# Reading side-chain swaps in a minibinder for a Thioalkalivibrio protein

The binder covers a surface of strands and bordering loops on a polymer-forming cytoskeletal protein from Thioalkalivibrio. The binder itself is helical and 86 residues long.

Target: MIGRKKGRGSKRTRRVDTMIGENAVVRGELEFSGGLYVEGRVVGSIRAPSDPSAVLMVAPQGVVEGQVMVPHLVVNGEVRGDMHMSEYVELGATARLHGHLYYKSLQITEGASIDGQLERMEEPLQGELEEPPVEESEPQTAVS

Starting binder: MSVEELLRERLPPVGRQMLDDFLRFMEAEGEEVVFDGEEFLEEIADFIDRLEEEAEDEDERVRALAYQLEFIEFRRIFRKILRELS

All structures and binding outcomes here are predictions, with no affinity measurements behind them. Each mutant is compared with the parent, the best design so far, and replaces it only by improving on it. Residues belong to the binder unless assigned to the target.

## Q68H+L69E+I72V

Problem: What does Q68H+L69E+I72V, all in helix 4, do to predicted affinity?

Solution: Predicted affinity falls sharply, and no reliable pose emerges. In the parent, L69 lies against target V16, G35, L36, Y37, V55 and M57, I72 meets target M19 and Y37, and Q68 grazes target R15. Putting a charge on that hydrophobic patch is the likeliest problem.

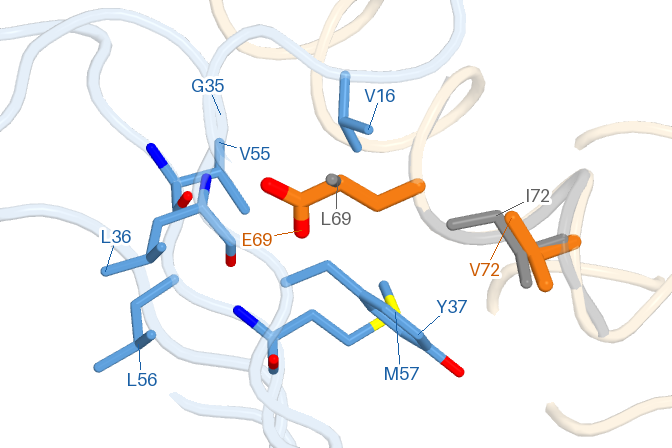
L69E and I72V laid onto the parent's pose near target Y37, V55 and M57, with old side chains gray, new ones orange and target residues blue. Here and below, any dashes link polar atoms that lie close in one sampled model; the description keeps to bonds found in a majority of the models.

## P13E+D46E+L69M+E73G

Problem: How does P13E+D46E+L69M+E73G fare?

Solution: The modelled interaction gets weaker. M69 misses target V16 and L36, while E13 in helix 2 hydrogen-bonds to target T109 but sits near the like-charged target E90. The pose shifts, and R61 loses its salt bridge to target D51. Any of these could contribute.

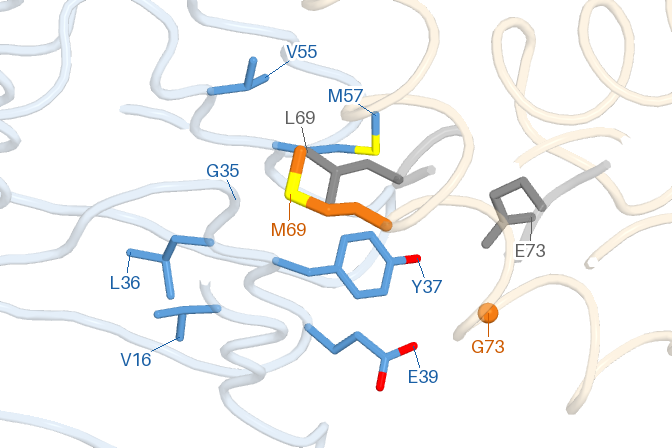
L69M and E73G beside target V16, L36 and Y37.

## V62I+E70Q+I72E+R76Y

Problem: What follows from V62I+E70Q+I72E+R76Y in helix 4?

Solution: The predicted effect is strongly negative, leaving the placement uncertain. I72E puts a charge where the parent meets target M19 and Y37, and R76Y removes the salt-bridge partner of target E39. Both are plausible costs.

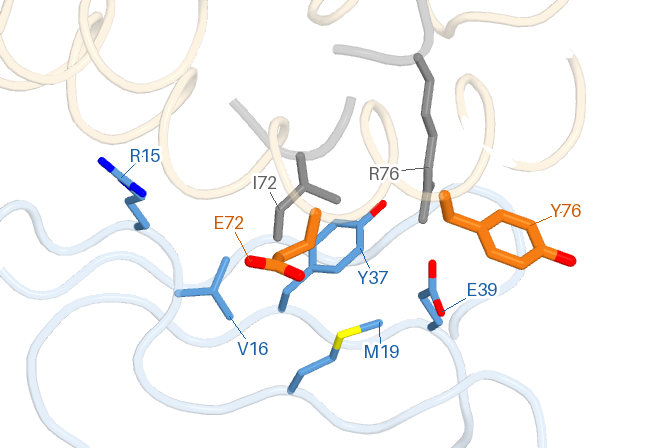
I72E and R76Y near target M19, Y37 and E39.

## E52G+E53D+E70I

Problem: Does E52G+E53D+E70I help or hurt?

Solution: Predicted affinity rises, and this mutant becomes the parent. E70 only brushes target M57, whereas I70 packs against it, a better chemical match. G52 and D53 in helix 3 make no lasting contact. In a shifted pose, P12 meets target N76, P13 meets target T109 and V14 gains a backbone hydrogen bond to target E90, while D49 loses its salt bridge to target R14. No single swap can take the credit.

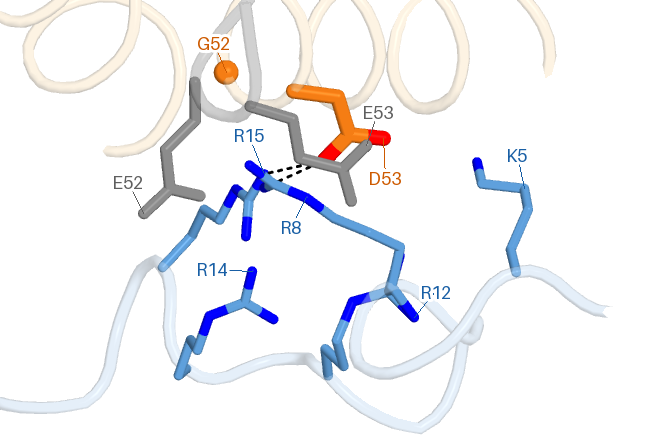
E53D and E52G with target R12, R14 and R15.

## P12H+L65H

Problem: How does the complex respond to P12H+L65H?

Solution: The pair is predicted to destabilize it severely. The parent's loop residue P12 rests on target N76, and L65 in helix 4 rests on target G34 and V55. Histidine rings may fit these sites poorly, but without a trustworthy pose the cause stays open.

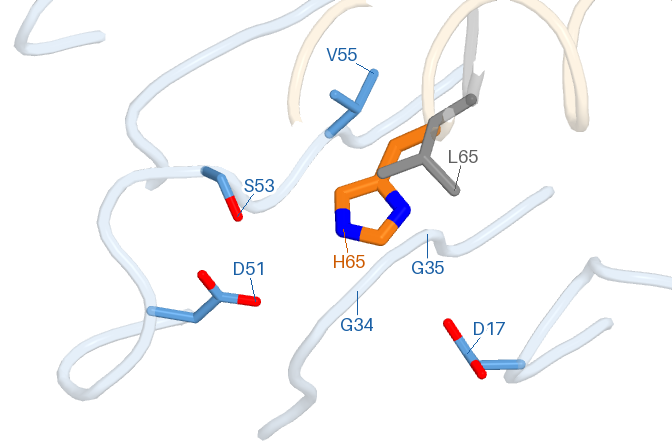
L65H near target G34, D51 and V55.

## P12S+D53E+V62I+L69F

Problem: What is the effect of P12S+D53E+V62I+L69F?

Solution: The mutant is predicted to bind far more weakly, with no convincing placement. Phenylalanine is hydrophobic, but its ring may be too bulky for leucine's site beside target Y37 and V55. The other swaps prevent a firm attribution.

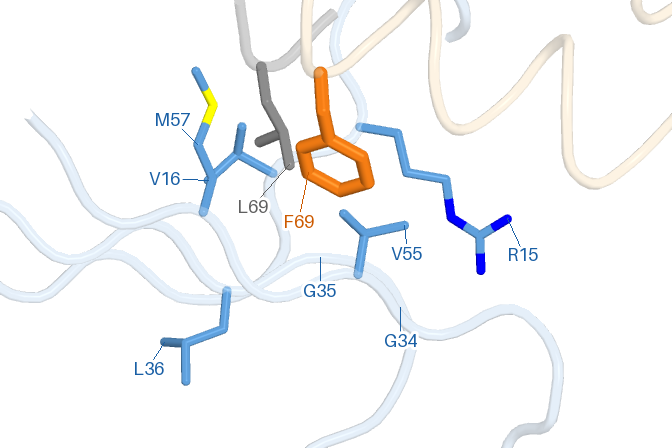
L69F near target L36, V55 and M57.

## R16M+G52R+R61I+Q68S

Problem: Which way does R16M+G52R+R61I+Q68S move predicted affinity?

Solution: Predicted affinity falls. R52 gains a salt bridge to target D17, but R61I gives up the one to target D51, and Q68S loses packing on target R15. The pose also moves, separating P12, P13 and V14 from the target. These losses apparently outweigh the new charge pair.

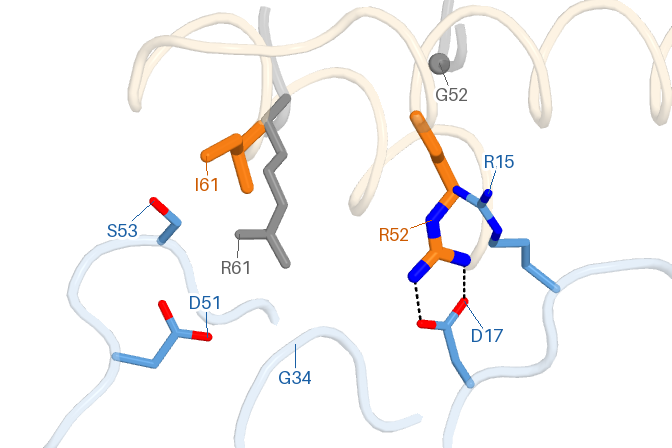
R61I and G52R with target R15, D17 and D51.

## A66W

Problem: What does A66W do in helix 4?

Solution: The predicted effect is negative. Alanine hardly reaches target V55 and M57, while tryptophan packs against target V55 and Y88. However, the binder shifts, losing the P12 contact with target N76 and the V14 hydrogen bond to target E90. The large ring may fit only by displacing the binder.

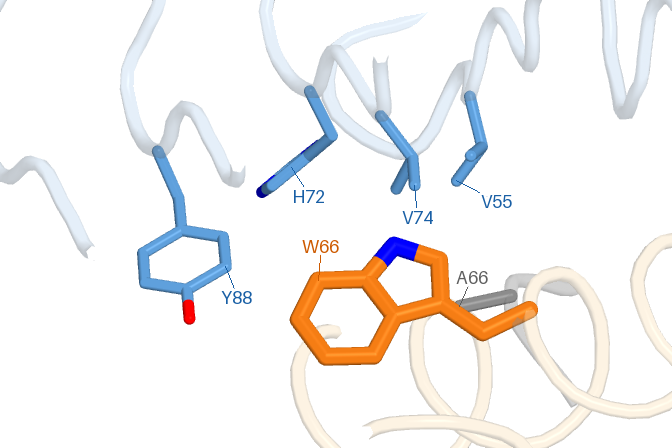
A66W beside target V55, V74 and Y88.

## L69I

Problem: How does the single swap L69I fare?

Solution: The modelled interaction gets much weaker, and the pose becomes unreliable. Isoleucine matches leucine in size and hydrophobicity but branches closer to the backbone. This isolated swap suggests that the patch around target Y37, V55 and M57 needs leucine's shape.

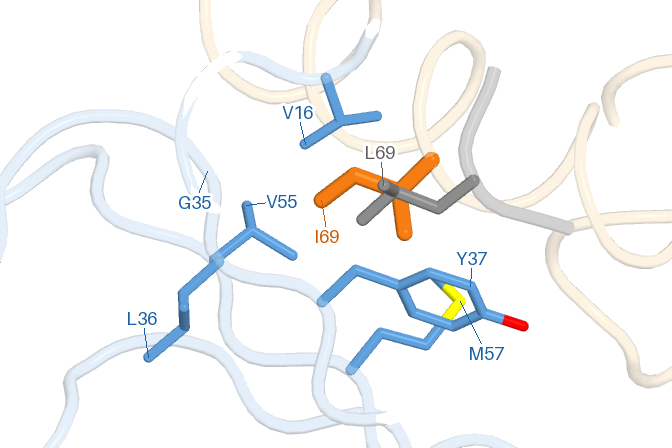
L69I near target Y37, V55 and M57.

## D49Y+D53W+I70Y+I72L

Problem: What comes of D49Y+D53W+I70Y+I72L?

Solution: Predicted affinity falls steeply, with no dependable pose. The helix 3 aspartates have little or no target contact in the parent, whereas I70 meets target M57 and I72 meets target V16 and Y37. Reshaping those two packing residues may be the cost.

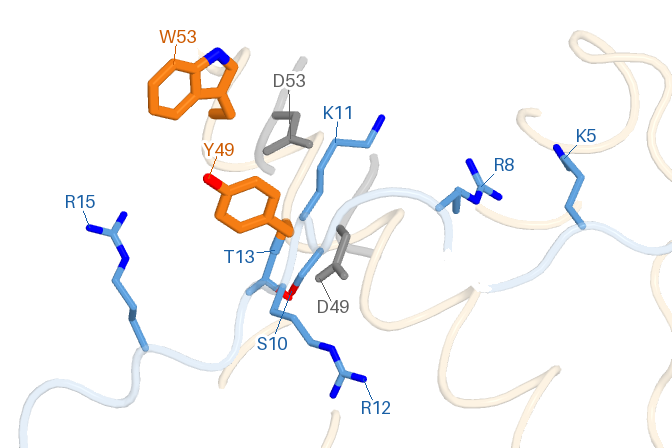
D49Y and D53W near target R12, T13 and R15.

## A66M+I72V

Problem: How does A66M+I72V compare with the parent?

Solution: It is predicted to bind more tightly and becomes the parent. M66 reaches target V55, V74 and Y88, its flexible chain perhaps fitting where rigid tryptophan struggles. The smaller V72 keeps target Y37 and gives up target V16, which L69 picks up. The gain belongs to the pair.

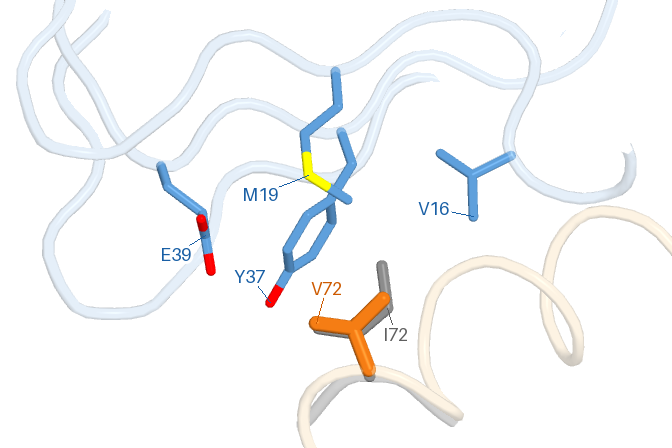
I72V beside target V16, M19 and Y37.

## A45G+L69F+I70Y

Problem: What does A45G+L69F+I70Y do to the complex?

Solution: It is predicted to destabilize the complex greatly, and no clear pose remains. Two neighboring rings replace aliphatic side chains that both touch target M57, so crowding is plausible. Glycine may also loosen helix 3, where A45 only skims target R15.

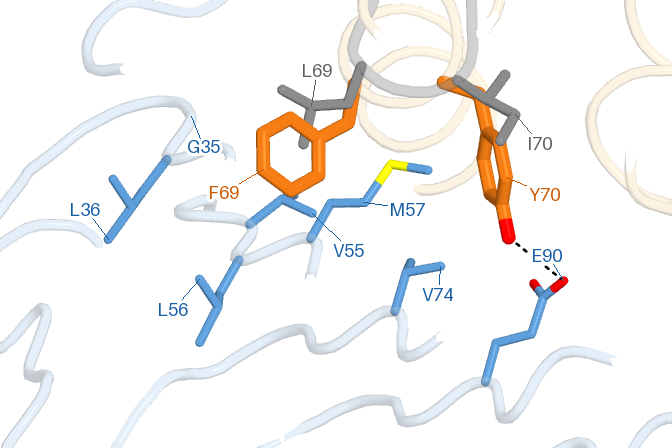
L69F and I70Y near target V55, M57 and V74.

## Q17R

Problem: What is the effect of Q17R in helix 2?

Solution: The modelled interaction gets stronger, and the swap is kept. Glutamine has no steady partner, while the longer, positive arginine forms a salt bridge with target E90. That pairing probably explains the gain, although P13 loses its contact with the same glutamate.

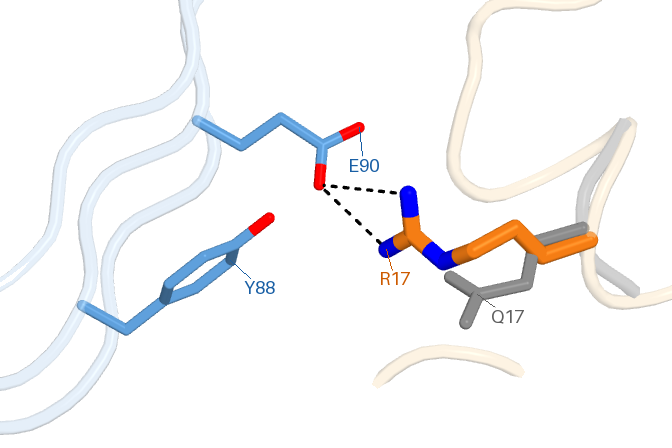
Q17R with target Y88 and E90.

## M66R+L69F+I70E+E73F

Problem: How does M66R+L69F+I70E+E73F, all in helix 4, fare?

Solution: The predicted effect is heavily negative, and the binder cannot be placed with confidence. Charges replace the hydrophobic M66 and I70, L69 becomes a ring, and E73F forfeits a hydrogen bond to target Y37. Together they probably spoil the central packing.

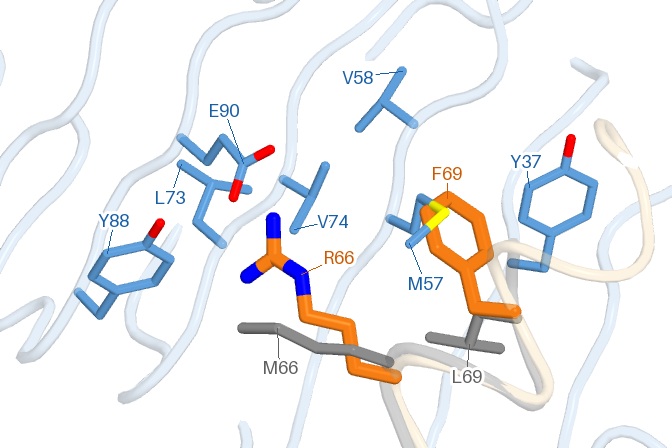
L69F and M66R laid onto the parent's pose near target Y37, M57 and Y88.

## P12S+E43A+I44V+L65R

Problem: Does P12S+E43A+I44V+L65R raise or lower predicted affinity?

Solution: Predicted affinity rises, making this the parent. R65 keeps leucine's packing on target G34 and V55 and adds a salt bridge to target D51, plus packing and a hydrogen bond to the backbone at target S53. The other swapped residues make little or no contact, so R65 is the likely, though unproven, source. The gain comes despite lost hydrogen bonds from V14 to target E90 and from D49 to target T13.

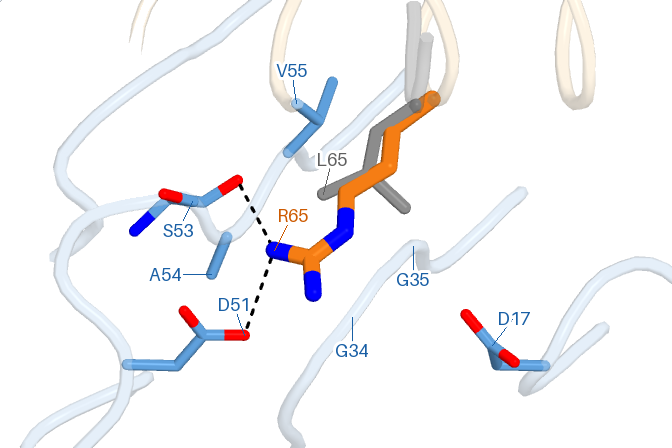
L65R beside target D51, S53 and V55.

## E42I+D53L+V62I

Problem: What follows from E42I+D53L+V62I?

Solution: The mutant is predicted to bind more weakly. I62 touches target S53 and H72 just as valine does, I42 gains a contact with target S10, and L53 has no lasting partner. The contacts do not explain the decline.

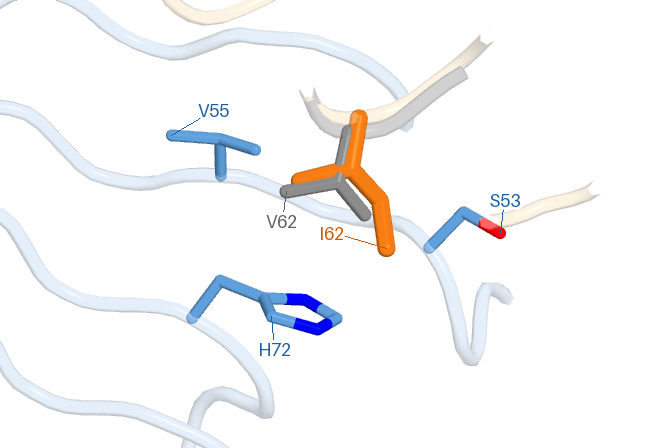
V62I beside target S53, V55 and H72.

## What this target wants from a binder

The best design carries P12S+Q17R+E43A+I44V+E52G+E53D+L65R+A66M+E70I+I72V. It is predicted to bind far more tightly than the start, with a confidently modelled interface.

Final binder: MSVEELLRERLSPVGRRMLDDFLRFMEAEGEEVVFDGEEFLEAVADFIDRLGDEAEDEDERVRARMYQLIFVEFRRIFRKILRELS

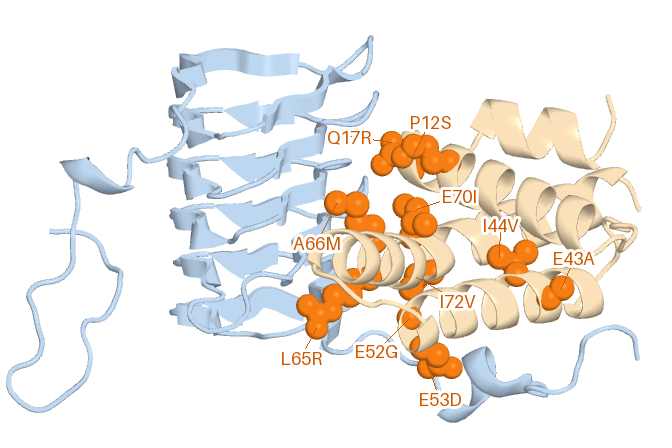
The final complex, with the target pale blue, the binder pale orange and side chains that differ from the start as orange spheres.

The predictions favor an aliphatic face on helix 4, centered on L69 against target V16, G35, L36, Y37, V55 and M57. Around it, M66 covers target V55, V74 and Y88, I70 meets target M57, V72 meets target M19 and Y37, and V62 meets target S53 and H72. At the edges they favor arginines facing acids: R17 with target E90, R65 with target D51, and R76 with target E39.

They argue against replacing L69, even with isoleucine, and against tryptophan at 66. Charges at 66, 69 or 72, tyrosine at 70 and isoleucine at 62 also look unfavorable, though these appear only alongside other swaps.